Student: What is the target, and where does the binder sit on it?

Tutor: It is an SH2 domain-containing protein from an amniote. The site combines a helix, nearby strand residues and several loops. All structures here are computed, and each verdict rests on a prediction about the interface, with no affinity measured.

Student: The target sequence is: MIRGRPDDLLNAHNNLSLPQRQHQRTPHAPAPSSLPTHYRAFRSCEWEVVERSLNILQASDFYWGPLSVSEAHAKLQQEPVGTYLVRDSSQGNCLFSVSVRMPAGPVSLRISFREGYFWLKDWFSDCVVRLLEMVVAGTQANPIHCDEMGGTPLVFSEPLCRNHRVVPKL

The starting design, an 83-residue helical minibinder, is: SVERAYNKVAVLAKFVKIEIDERAGTLSPEQTQALQDEHNRESAEIERRKRALPDAGSPSALRRFFAFEVPVIRRLAERALAQ

A model of the two together, with the target as the first chain:
């Protein structure tokens, strides 16, 4: 399996053969440091993973920030099937969602974050942009069949890029 | 840009809230509610400051914004951990 499948889980965790993370959420007395307190308050790798992925995502053209679900679906309504975008999630327990155009209309899927990884269905990565690259390649090979969508296959194809109006320089 | 800076702060604040909520099973309902209410107040204040900044904010305005908002989120996390 190249990537984006559960089999990648075993290989993707080569440097993360983690014994347990749930018990590590208890507070520890953090030492003074130049690092942000959130770094010490949450396992340091998780804060850095989220911040780095957000920096990369903000540099991408298909991250729409606080765009609402209804606004995202309106933007996708006239796009080809498989067109997608990433936005901030409206769900209280998730940071990001992906909205994608299906034949019957746009739908939104939550991107969960747990144990240092972002997850969408069976794919995972410590970077949302890379996660979506894996999902695009994976669903083109084997479309996702989701019971919530009546078994309709879901394929990701092209991102909906934000329209950057660059004013020509004189 | 200022909008990207505010968006980054908002997402990181939500990450802190999710972590506070995960600890709710180890806190009393009153402690959990107090932390959640304070986080909601600070997040609302961040949004108000975002709307108050000019779209063409100078580099010094941006540095001042980060100097204020990051410590607020940090303080909230420290209080959650002290519980």
């Amino acid at each position: 399996m190249i990537r984006g499948r559960p089999d990648d889980l075993l290989n993707a965790h080569n440097n993360l053969s983690l014994p347990q993370r749930q018990h590590q959420r208890t507070p520890h007395a953090p030492a003074p440091s130049s690092l942000p307190t959130h770094y010490r308050a949450f396992r340091s790798c998780e804060w850095e993973v989220v911040e780095r992925s957000l920096n990369i995502l903000q540099a991408s053209d298909f991250y729409w920030g606080p765009l609402s679900v209804s606004e995202a679906h309106a933007k996708l309504q006239q796009e080809p099937v498989g067109t997608y975008l990433v936005r901030d999630s409206s769900q209280g327990n998730c940071l990001f969602s992906v909205s994608v155009r299906m034949p019957a209309g746009p739908v939104s899927l939550r991107i969960s974050f747990r144990e240092g990884y972002f997850w969408l269905k069976d794919w995972f990565s410590d970077c949302v942009v890379r996660l979506l690259e894996m999902v695009v390649a994976g669903t083109q090979a084997n479309p996702i069949h989701c019971d919530e969508m009546g078994g309709t296959p879901l394929v990701f194809s092209e991102p909906l890029c934000r329209n950057h109006r660059v004013v020509p320089k004189l | 840009s200022v909008e990207r800076a505010y968006n980054k702060v908002a997402v990181l604040a939500k990450f802190v809230k999710i972590e506070i909520d995960e600890r709710a099973g180890t806190l009393s309902p009153e402690q959990t509610q107090a932390l959640q209410d304070e986080h909601n107040r600070e997040s609302a204040e961040i949004e108000r400051r975002k709307r108050a900044l000019p779209d063409a904010g100078s580099p010094s305005a941006l540095r001042r914004f980060f100097a204020f908002e990051v410590p607020v989120i940090r303080r909230l996390a420290e209080r959650a951990l002290a519980q």

How does E22W look for binding?

Tutor: Unremarkable, with predicted binding about unchanged. Glu22, in the binder's first helix, has no consistent target contact, and tryptophan finds none either. The pose shifts, and binder Arg4 loses a hydrogen bond to the backbone of target Gln58. The starting design remains the current lead.

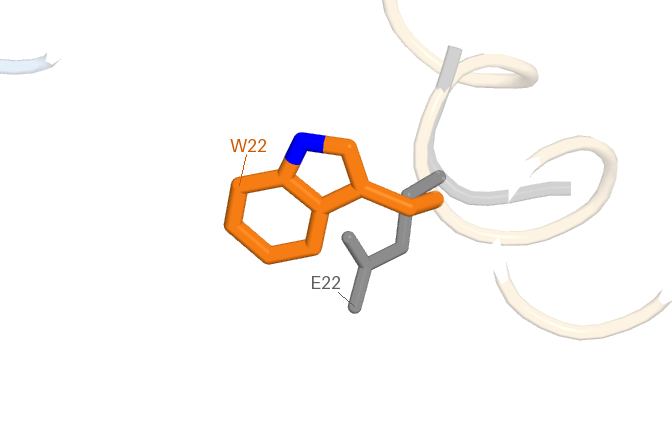
E22W, with the old side chain in gray overlaid on the new pose and the new one in orange; target residues, blue elsewhere, are too distant to appear. The close-ups each come from a single predicted structure, whose polar contacts are dashed; the text counts only contacts that most of the models share.

Student: Should I expect K14L to boost binding?

Tutor: No, expect a steep decline. Lys14, in the binder's first helix, hydrogen-bonds to the backbone of target Ser89, Gln91 and Cys94 and rests against Gly92 and Leu95. Leucine's side chain cannot donate those bonds, which probably explains the loss, though this variant cannot be placed reliably on the target.

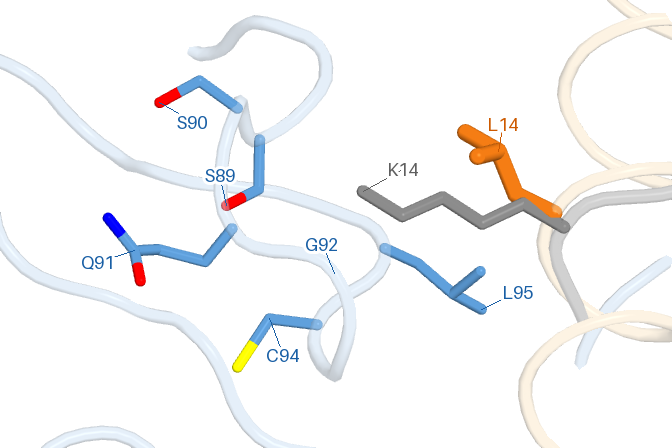
K14L overlaid on the earlier pose, beside target Ser89, Gln91, Cys94 and Leu95.

Student: Sort V16L into one of three bins: stronger binder, weaker binder, or no change.

Tutor: No change is predicted. Binder Val16, in the first helix, only grazes target Trp47. With leucine the pose shifts and no lasting contact forms, so the current lead stays.

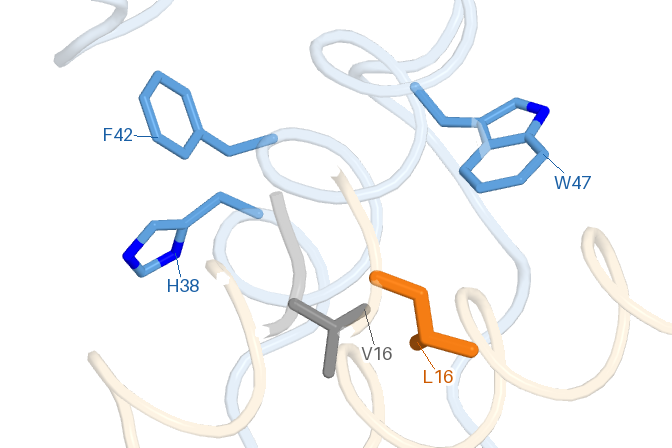
V16L with target His38, Phe42 and Trp47.

Student: Would you expect I73L to destabilise the binder–target complex?

Tutor: No, the complex is predicted to be stabilised. Ile73, in the binder's third helix, has no regular target contact, whereas leucine settles against target Trp47 in a shifted pose. The two are the same size, so leucine's different branching may fit the indole ring better. This variant becomes the current lead.

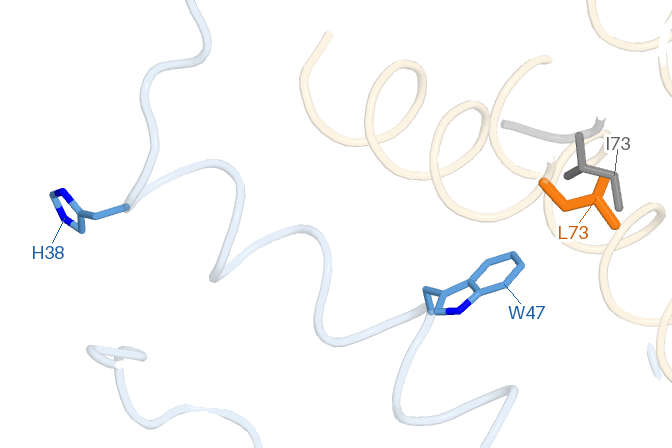
I73L with target His38 and Trp47.

Student: How does F15Y look on that design?

Tutor: Neutral, with modelled binding much the same. Phe15, in the binder's first helix, nestles among target Glu46, Trp47, Val50, Leu95 and Phe113. Tyrosine keeps all but the Glu46 contact, suggesting that either ring suits this largely hydrophobic patch. The current lead keeps phenylalanine.

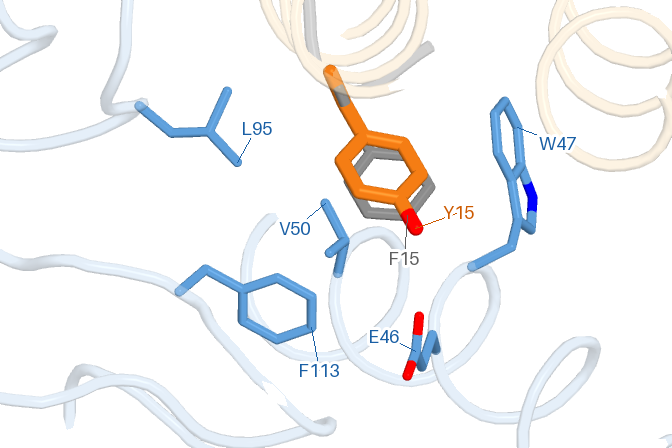
F15Y among target Glu46, Trp47, Val50, Leu95 and Phe113.

Student: Should I expect a boost from N7H?

Tutor: No, expect no change. Asn7, in the binder's first helix, hydrogen-bonds to target Gln58, Tyr63 and Asp88 and leans on Tyr63. Histidine, which can also donate and accept hydrogen bonds, reproduces these contacts. Asparagine stays.

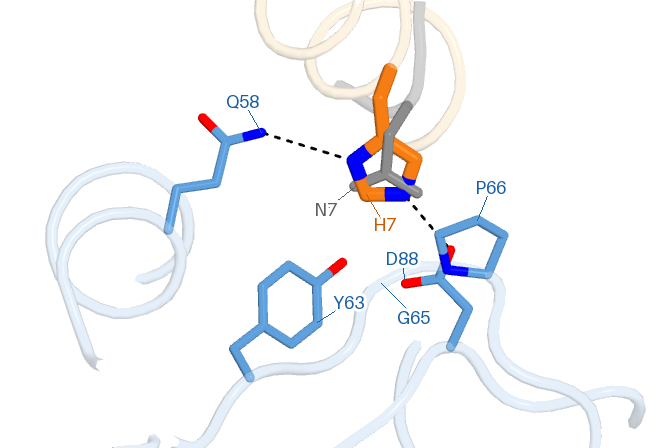
N7H with target Gln58, Tyr63 and Asp88.

Student: Which bin takes V16W: stronger, weaker, or no change?

Tutor: A much weaker binder, by prediction. Valine's light touch on target Trp47 disappears, and tryptophan establishes no contact of its own. Binder Arg23 also ceases to sit near the like-charged target Arg43, which should hardly hurt. The contacts don't explain so large a drop.

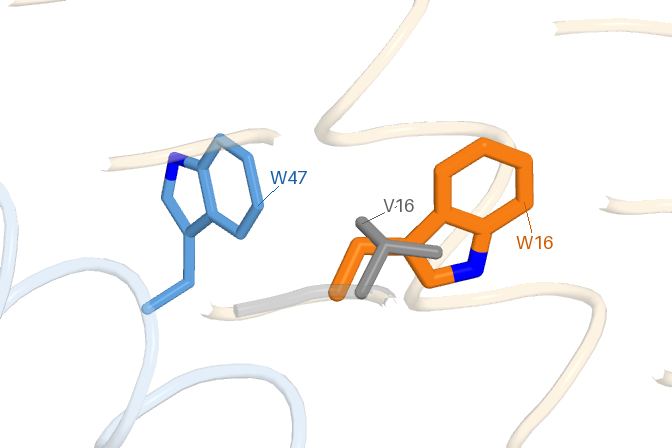
V16W with target Trp47.

Student: Would you expect K14A to destabilise the complex?

Tutor: Yes, severe destabilisation is predicted. The pose shifts, and alanine merely brushes target Leu95, with none of lysine's hydrogen bonds to the loop. Since small and large nonpolar replacements both fare badly, lysine's amino group seems to be what matters.

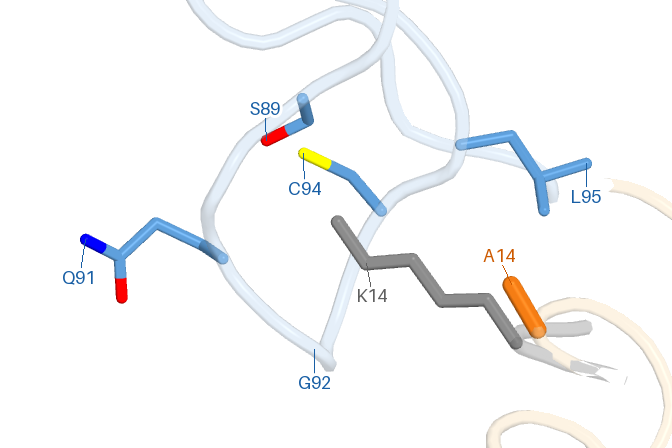
K14A beside target Ser89, Gln91, Gly92, Cys94 and Leu95.

Student: How does R23Y look for binding?

Tutor: Poor; predicted binding deteriorates. Arg23, in the binder's first helix, lies near target Arg43. Tyrosine removes that pairing of positive charges but gains no dependable contact. Relieving repulsion would ordinarily help, so the cause is unclear. The current lead keeps arginine.

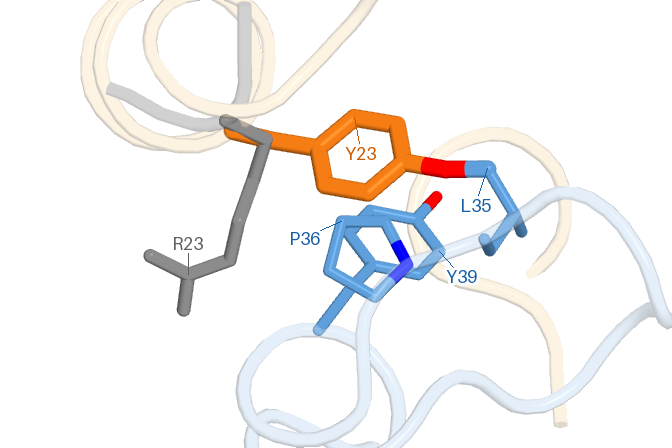
R23Y, with the old binder overlaid on the new pose, near target Leu35, Pro36 and Tyr39.

Student: Should I expect E19L to boost binding?

Tutor: Yes, a large boost is predicted. Glu19, in the binder's first helix, puts a negative charge near target Glu46. Leucine is uncharged and only skims target Arg43. Meanwhile binder Glu22 gains a salt bridge to Arg43, and binder Leu12 loses contact with target Glu51. The benefit probably comes more from improved electrostatics than from leucine's own packing. E19L joins I73L in the current lead.

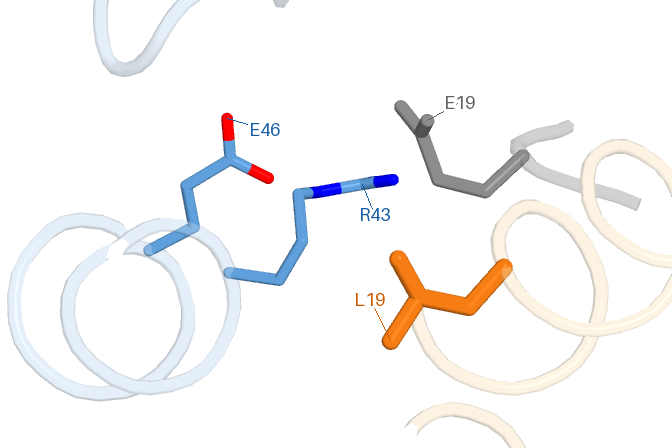
E19L with target Arg43 and Glu46.

Student: Where would you sort K14E: stronger, weaker, or no change?

Tutor: Weaker, according to the prediction. Glutamate still lies against target Leu95, but the hydrogen bonds to the backbone of Ser89, Gln91 and Cys94 are gone. A carboxylate cannot donate to backbone carbonyls, so it appears to share the shortcoming of leucine and alanine. Lysine stays.

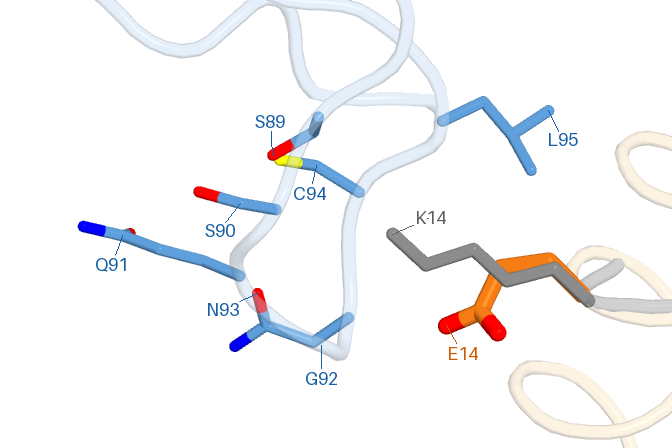
K14E beside the target loop from Ser89 to Leu95.

Student: Would you expect F15Y, made on the current lead with Leu19, to destabilise the complex?

Tutor: No, the modelled complex is stabilised. Tyrosine again contacts target Trp47, Val50, Leu95 and Phe113 and gives up Glu46. This time there are gains elsewhere: binder Arg4 adds a hydrogen bond to target Gln58, while in the binder's third helix Glu78 hydrogen-bonds to target Ser44 and Leu81 rests against it.

The same substitution is neutral without E19L, so its value seems to depend on that neighbour one helical turn away, although tyrosine's own contacts don't show why. This variant becomes the current lead.

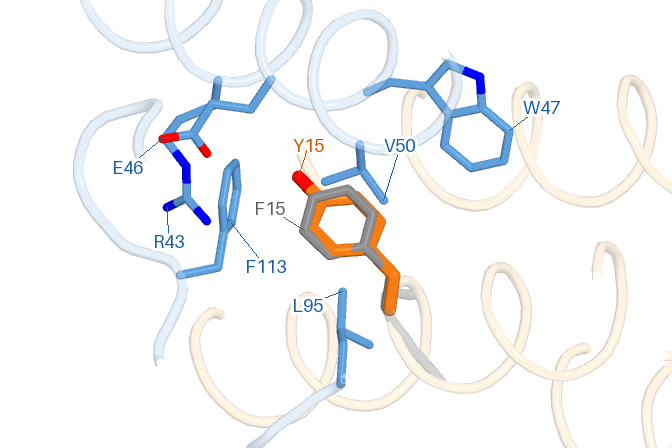
F15Y with target Arg43, Glu46, Trp47, Val50, Leu95 and Phe113.

Student: How does Y15R look for binding?

Tutor: Very poor; predicted binding deteriorates sharply. Tyrosine covers the hydrophobic patch around target Val50, Leu95 and Phe113. No trustworthy pose emerges with arginine, so its contacts are unknown, but losing the ring and burying a charge there would plausibly be costly.

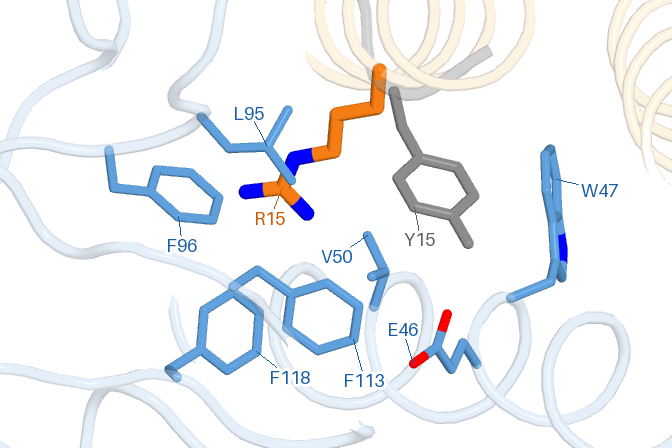
Y15R overlaid on the earlier pose, among target Trp47, Val50, Leu95, Phe96 and Phe113.

Student: Should I expect L73V to improve binding?

Tutor: No, expect a decline. Valine still meets target Trp47, but other third-helix contacts change. Binder Arg74 stops packing against target Glu48, and binder Glu78 and Leu81 both let go of target Ser44. New contacts, from binder Leu12 to target Glu51 and binder Leu81 to target Tyr39, apparently don't compensate. Valine, like isoleucine, branches close to the backbone, which may seat this helix less well. Leucine stays.

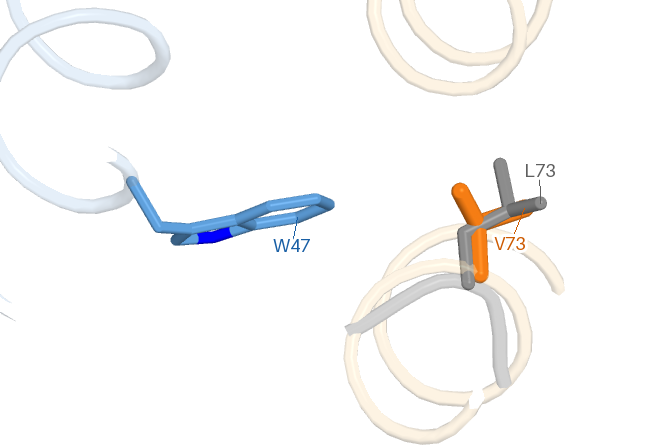
L73V with target Trp47.

Student: And the bin for Q83H: stronger, weaker, or no change?

Tutor: No change in computed binding. Gln83, at the binder's tail, has no persistent target contact, and histidine only just reaches target Ser34. Binder Arg4 loses a hydrogen bond to target Gln58 with little apparent effect. The substitution isn't carried forward.

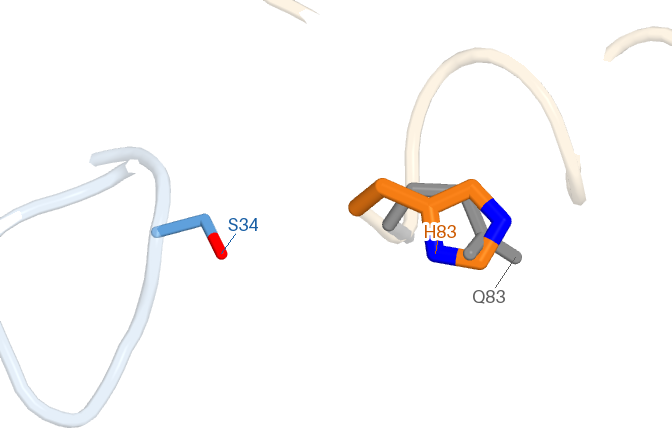
Q83H with target Ser34.

Student: Which design ranks best overall?

Tutor: The one combining F15Y, E19L and I73L. It is predicted to bind far better than the start, with a confidently modelled interface. Its sequence is: SVERAYNKVAVLAKYVKILIDERAGTLSPEQTQALQDEHNRESAEIERRKRALPDAGSPSALRRFFAFEVPVLRRLAERALAQ

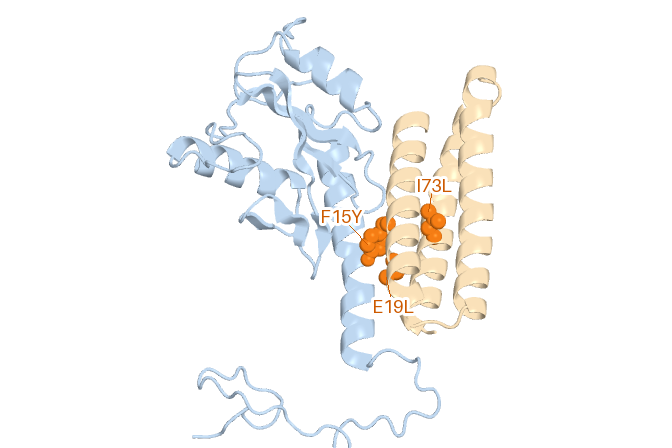
The whole final complex, with the target pale blue, the binder pale orange and the side chains from F15Y, E19L and I73L as orange spheres.

Student: So what does this target want from a binder?

Tutor: The predictions favor a first helix that offers Lys14 to the backbone of the target loop and an aromatic ring at position 15 to the hydrophobic patch, preferably tyrosine when Leu19 is present. Binder Val11, Leu12 and Ile18 add nonpolar packing, and Arg4 and Lys8 add polar contacts, though none of these is varied here. Position 7 hydrogen-bonds about equally well as asparagine or histidine.

They also favor uncharged leucine over glutamate at binder position 19, near target Glu46, with binder Glu22 paired to target Arg43 and binder Arg23 retained. On the third helix, Leu73 against target Trp47 does better than isoleucine or valine, alongside contacts from binder Arg74, Ala77, Glu78 and Leu81. They argue against removing the hydrogen-bond donor at 14, or placing arginine at 15, tryptophan at 16 or tyrosine at 23.